The target is a ubiquitin-like domain-containing protein from Trypanosomatidae.

Target sequence: MTFSFSVISTTGQRISIAVLGPDNTVGDIKAKLEETEGIPQKMIMLVHSGRKLEDDATLEQCNIHAGVTINMVLALRAGH

Starting binder sequence: SAREQIALQSLVIDILREFMTVGISTGDEDLMEATFQHMLAHRHKVRRALAAAKTEEDKREHRQQIRELTALIRELAAAMQ

Backbone model:
């Protein structure tokens, strides 16, 4: 089962994702963003509800449901 | 529009504040560094918007945004030391 949620960046860009479900992981979000936006996964940092999201956590564990907006910031470069 | 730009720029400040809060509370140095650099970049963008602003109301809003960002930058820099 999949649902729609959004990622918003520090430029104010909103990106909709509708192909993932509650058993998917944060890593899957980053992989999808790399596919659609060309952003290297290692540069992507995500925050939701006052917590940085770890790659192996599921969307359900992160309390990400339909209509949620999560925040993204990009690292300068991988390894910085 | 100018009003939409001001609203979006304020939303970005709120996002950056949340990243700062999380970075400080968790001691996440990579998050704090990335947040700091995005705060500087956003303040530069708002400064450009101030220079281009056509009304005193818009100029006042951009100056307030710059003031808010400067305070956040100082707070985060102090925490990173």
């Amino acid at each position: 089962m999949t649902f729609s949620f959004s990622v918003i960046s520090t430029t104010g860009q909103r990106i909709s994702i509708a192909v993932l479900g509650p058993d998917n992981t944060v890593g899957d979000i980053k992989a999808k963003l790399e596919e659609t936006e060309g952003i290297p996964q290692k540069m992507i940092m995500l925050v939701h509800s006052g917590r940085k999201l770890e790659d192996d956590a599921t969307l359900e564990q992160c309390n990400i449901h339909a209509g949620v907006t999560i925040n993204m910031v990009l690292a300068l470069r991988a390894g910085h | 529009s100018a009003r939409e730009q001001i609203a979006l720029q304020s939303l970005v400040i709120d996002i950056l504040r949340e990243f700062m809060t999380v970075g400080i509370s968790t001691g996440d140095e990579d998050l704090m560094e990335a947040t700091f650099q995005h705060m500087l970049a956003h303040r530069h963008k708002v400064r450009r918007a101030l220079a281009a602003a056509k009304t005193e109301e818009d100029k006042r809003e951009h100056r307030q945004q710059i003031r808010e960002l400067t305070a956040l930058i100082r707070e985060l820099a102090a925490a990173m030391q």

Every structure and binding effect described here comes from computational prediction, and none has been measured.

How does changing the binder's aspartate 30 to glutamine affect affinity for the target? The prediction leaves it about the same. Asp30, in helix 2, only grazes the target's Met45 and His80, and Gln30 finds no lasting partner, although the binder settles in a different orientation. The charge here seems to contribute little, and the starting design remains the running best.

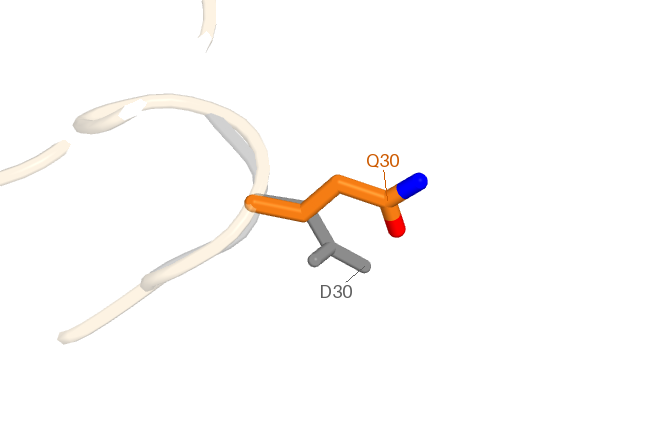
Aspartate 30 to glutamine, with the old binder overlaid on the new placement, the old side chain gray and the new orange; target residues, otherwise blue, are too distant to appear. Dashes in these pictures mark polar contacts in a single prediction; only those that persist from model to model count as bonds in the text.

How would you describe the impact of glutamate 18 to aspartate on binding? Negligible, as modelled. From helix 1, Glu18 rests against the target's Val47 and hydrogen-bonds to Asn71 and the backbone of Gly50. The shorter Asp18 keeps only the Asn71 bond, which suggests that the other contacts are dispensable. The substitution is not kept.

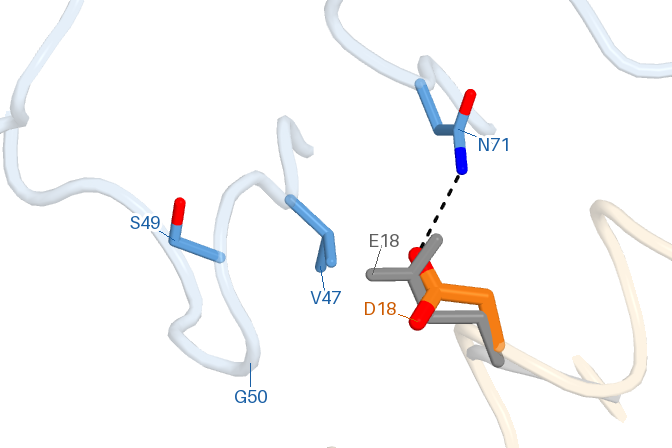
Glutamate 18 to aspartate, beside the target's Val47, Ser49, Gly50 and Asn71.

How is binding affected by valine 12 to isoleucine together with phenylalanine 19 to tyrosine? Very negatively, the prediction says. In helix 1, Val12 touches the target's Thr10, while Phe19 lies against Val47, Asn71, Met72 and Val73. The candidate cannot be placed reliably on the target and is dropped. Burying tyrosine's hydroxyl in a largely nonpolar patch could be costly, but this pair alone cannot assign the blame.

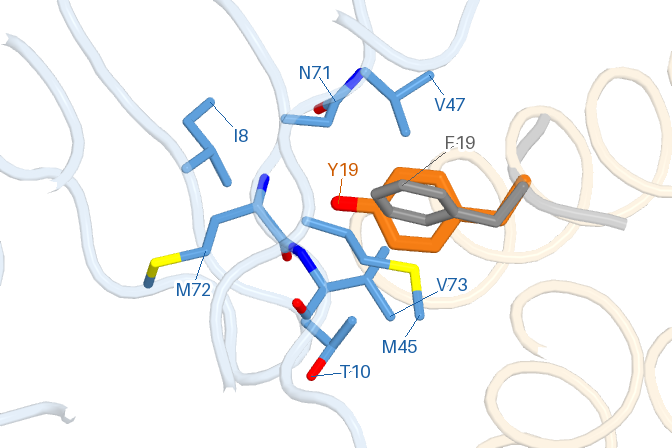
Phenylalanine 19 to tyrosine, among target residues including Val47, Asn71, Met72 and Val73.

What does valine 12 to isoleucine do to affinity on its own? It is predicted to raise it. With one more carbon, Ile12 reaches beyond the target's Thr10 to Thr11 and Gly12, apparently fitting this turn better. The binder's Phe19 also gains contact with target Thr10, and its Val22 with target Lys52. This candidate becomes the running best, and it points to tyrosine as the likely trouble in the previous pair.

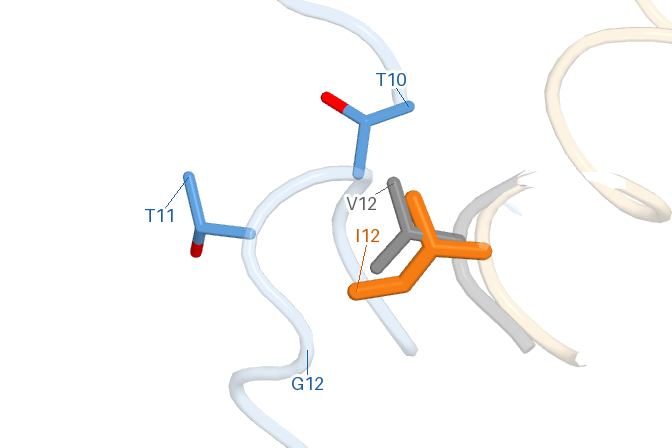
Valine 12 to isoleucine, beside the target's Thr10, Thr11 and Gly12.

What impact would you expect from valine 22 to leucine? A negative one, by the prediction. Val22, in helix 1, nestles against the target's Val47, Gly50 and Lys52, whereas Leu22 holds no stable contact. The binder's Ile12 also loses target Thr11, and its Glu18 loses target Val47. Leucine is hydrophobic too, so the problem is probably size or shape. Valine stays.

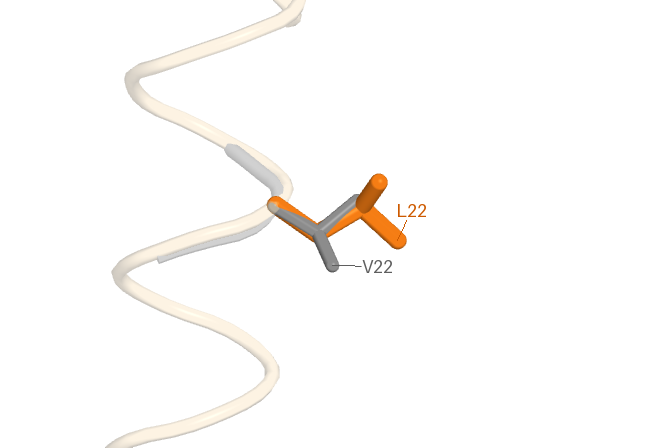
Valine 22 to leucine, with the old binder overlaid on the new placement and no target residue near enough to draw.

How does binding respond to glutamine 37 to aspartate? Hardly at all, as computed. Gln37, in helix 2, leans on the target's Leu76. Asp37 keeps that contact and forms a salt bridge with target Arg77, as does the binder's Glu33, while its Val22 loses target Lys52. Exposed charges already interact well with water, which may explain why pairing them brings no clear gain. The running best is unchanged.

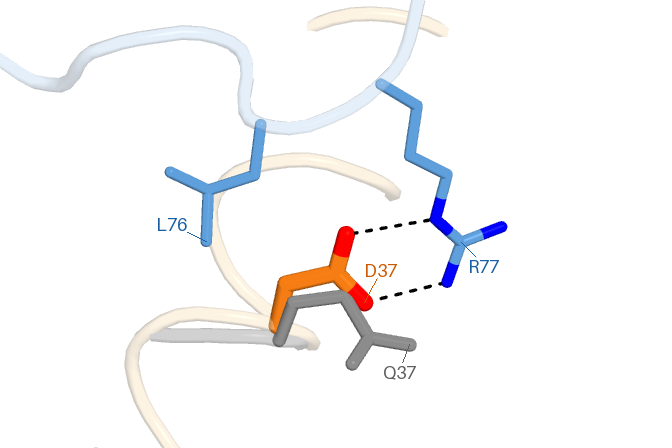
Glutamine 37 to aspartate, beside the target's Leu76 and Arg77.

How does affinity change with valine 22 to tyrosine plus alanine 34 to valine? It is expected to fall. Val22 sits against the target's Val47, Gly50 and Lys52, and Ala34, in helix 2, skims target Met45 and the stretch from Val73 to Leu76. The binder shifts, and neither new side chain keeps a regular contact. Either could be too bulky for its space, and both are discarded.

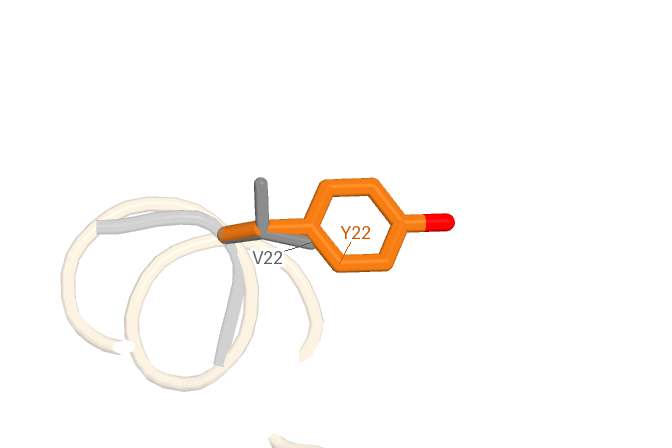
Valine 22 to tyrosine, with the old binder superimposed on the new placement and no target residue within drawing range.

How would you judge the effect of leucine 31 to glutamine on binding? Unfavorable, in the model. Leu31, in helix 2, makes a hydrophobic contact with the target's Met45. Gln31 has no persistent partner, and the binder sits differently. A polar amide is probably a poor match for methionine's oily side chain, so the running best keeps leucine.

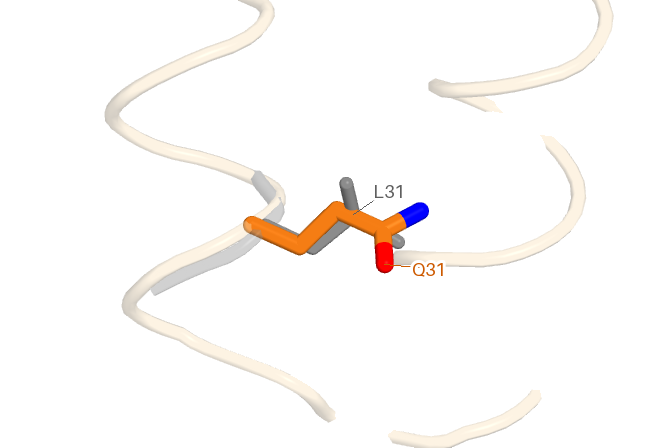
Leucine 31 to glutamine, with the old binder overlaid on the new placement and no target residue close enough to show.

How is binding affected by leucine 31 to methionine combined with glutamine 37 to aspartate? Very positively, according to the prediction. Where Leu31 reaches only the target's Met45, Met31 also reaches Val47 and Lys52. Asp37, like glutamine before it, simply touches target Leu76. The binder's Phe19 trades target Thr10 for Met45 and Leu46, and its His38 now presses against that threonine.

Since Asp37 alone makes little difference, methionine is the likelier source of the gain, perhaps because its flexible, unbranched chain spreads across the patch. It is not tested alone, however, so the two may cooperate. Both join Ile12 in the running best.

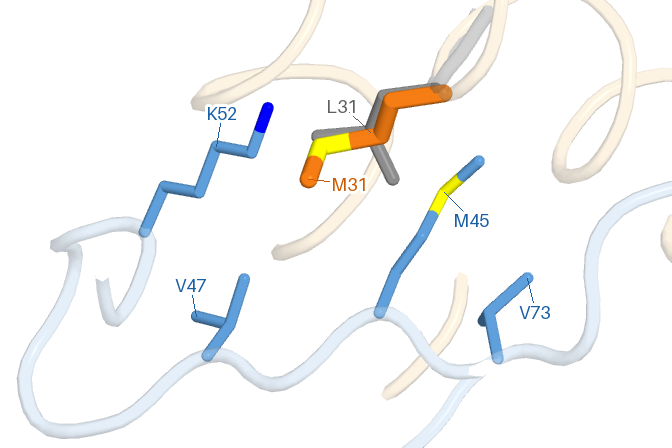
Leucine 31 to methionine, beside the target's Met45, Val47, Lys52 and Val73.

What happens to affinity with valine 22 to glutamine? The predicted affinity drops sharply. Val22 fits against the target's Val47, Gly50 and Lys52, but with Gln22 no trustworthy arrangement of the complex emerges, and the candidate is set aside. Taken with leucine and tyrosine, this suggests a site that needs a compact side chain, with polarity perhaps an added penalty.

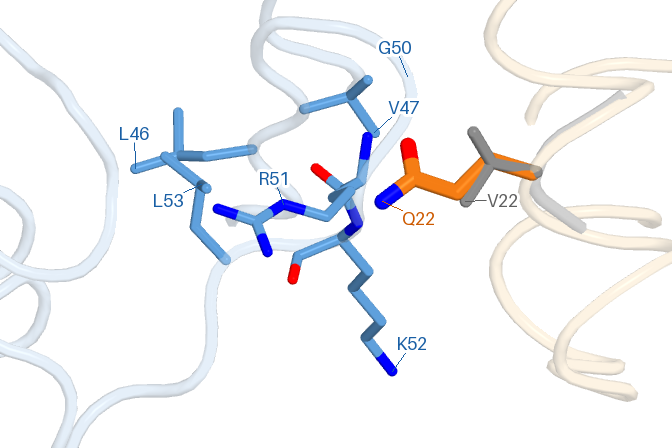
Valine 22 to glutamine, overlaid on the earlier design's placement, near target residues including Val47, Gly50 and Lys52.

How would you describe the joint impact of isoleucine 15 to glutamine and methionine 31 to glutamate? Strongly negative, as modelled. Ile15, in helix 1, covers the target's Ile8 and Asn71, while Met31 covers its Met45, Val47 and Lys52. The candidate finds no convincing placement and is dropped. Losing hydrophobic contact on both helices plausibly outweighs any attraction between glutamate and that lysine, though the two effects cannot be separated.

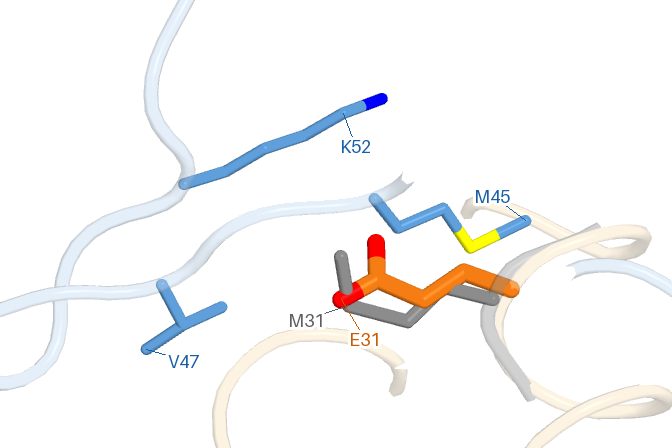
Methionine 31 to glutamate, overlaid on the earlier design's placement, beside the target's Met45, Val47 and Lys52.

How does binding fare with histidine 38 to methionine? It is predicted to weaken. From helix 2, His38 hydrogen-bonds to the target's Thr10 and the backbone of Leu74. Met38 makes neither bond and instead touches target Leu76. The binder's Ile12 also loses target Thr11, and its Met31 loses target Val47. A nonpolar contact seems unable to replace these hydrogen bonds, so histidine stays.

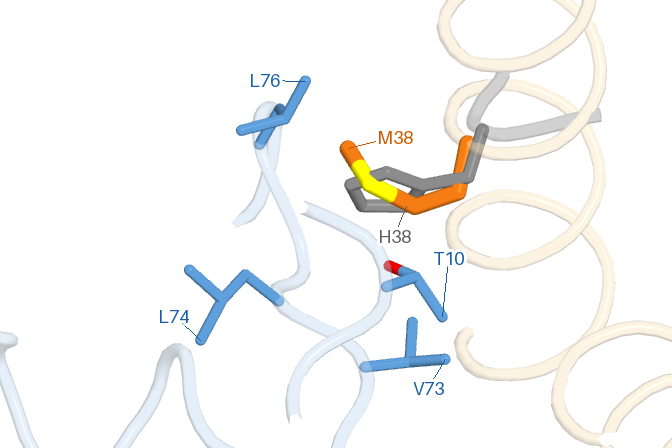
Histidine 38 to methionine, beside the target's Thr10, Val73, Leu74 and Leu76.

How does isoleucine 12 to leucine change affinity? It lowers it, by the computation. Leu12 retains the target's Thr10 and Thr11 but loses Gly12, and a new hydrogen bond from the binder's His42 to the backbone of target Thr10 evidently does not compensate. The two side chains are isomers, so where the chain branches seems to matter. Isoleucine is retained.

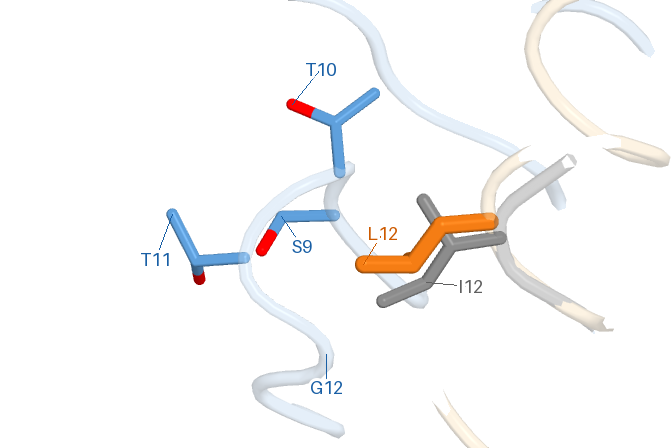
Isoleucine 12 to leucine, beside the target's Ser9, Thr10, Thr11 and Gly12.

What impact would you expect histidine 38 to asparagine to have on binding? A positive one, the prediction says. Asn38 preserves both of histidine's hydrogen bonds, to the target's Thr10 and Leu74 backbone, and rests against Leu76 in place of Thr10. The binder's Ile15, Glu33 and Ala34 gain contacts with target Thr10, Arg77 and Met45 respectively, although its Ile12 loses Thr11. The smaller amide may let helix 2 settle closer while satisfying the same polar partners. Asn38 enters the running best.

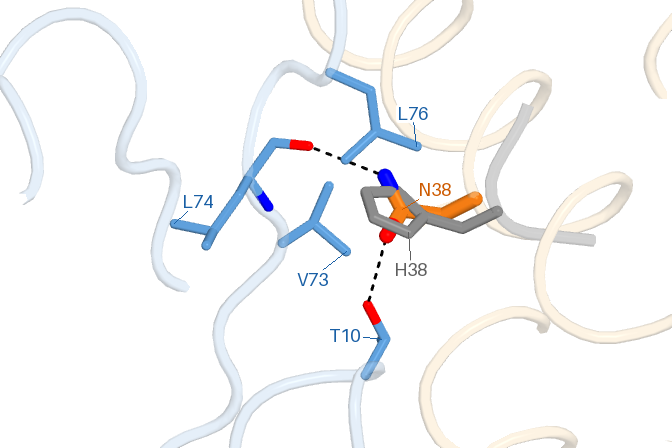
Histidine 38 to asparagine, beside the target's Thr10, Val73, Leu74 and Leu76.

How is binding affected by aspartate 58 to glutamate? It isn't, really, in the model. Position 58 lies in helix 3, and neither side chain engages the target consistently. Lengthening it while keeping the charge presumably leaves the interface undisturbed, and the running best stands.

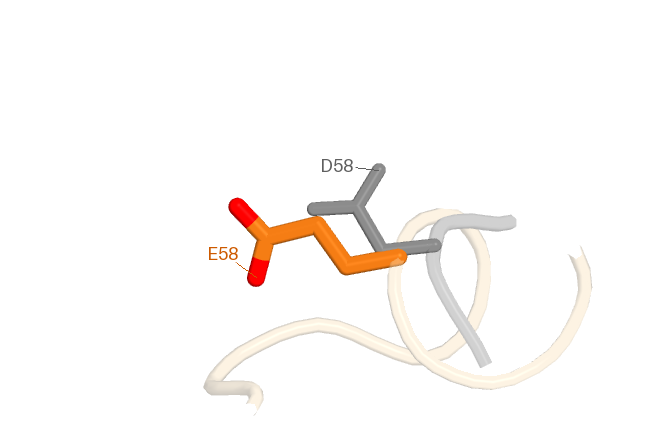
Aspartate 58 to glutamate, with no target residue near enough to draw.

What do isoleucine 12 to glutamine and alanine 41 to valine together do to affinity? They are predicted to reduce it. Ile12 now touches only the target's Thr10, whereas Gln12 touches Thr10 and Thr11 and hydrogen-bonds to both backbones. In helix 2, Val41 firms up alanine's glancing contact with target Leu76. These added contacts do not explain the loss, and neither substitution can be singled out. Neither is kept.

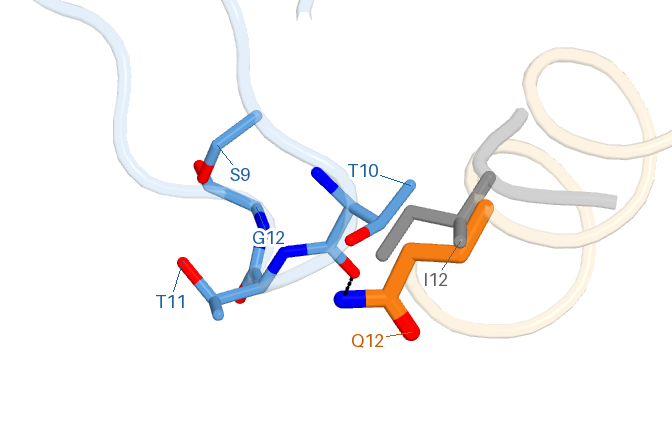
Isoleucine 12 to glutamine, beside the target's Ser9, Thr10, Thr11 and Gly12.

The best design overall carries valine 12 to isoleucine, leucine 31 to methionine, glutamine 37 to aspartate and histidine 38 to asparagine. It is predicted to bind far better than the start, and its interface is modelled with confidence.

Final binder sequence: SAREQIALQSLIIDILREFMTVGISTGDEDMMEATFDNMLAHRHKVRRALAAAKTEEDKREHRQQIRELTALIRELAAAMQ

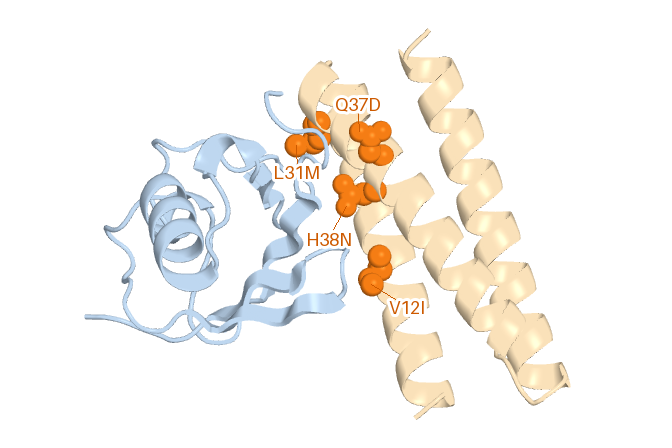
The whole final complex, with the target pale blue, the binder pale orange and the side chains that differ from the start as orange spheres.

Against this target, the predictions favor a closely fitted hydrophobic center from helices 1 and 2. The binder's Phe19 spans the target strands bearing Met45 to Val47 and Asn71 to Val73, supported by a compact Val22 and a flexible Met31. Nearby, the binder's Leu11, Ile12, Ile15 and Leu16 cover the target's Ile8 and Thr10, with isoleucine preferred over valine or leucine at position 12.

Around that center, they favor a small polar side chain at binder position 38 that can hydrogen-bond to both target Thr10 and the Leu74 backbone. Either acidic residue serves at position 18, opposite target Asn71. The binder's Asp28 pairs with target Lys52, and its Glu33 and Asp37 with Arg77, though adding the Arg77 bridges alone brings no clear predicted gain.

The predictions disfavor larger side chains at binder position 22, polar ones at 31, losing the hydrogen bonds at 38 and, probably, a hydroxyl on the ring at 19.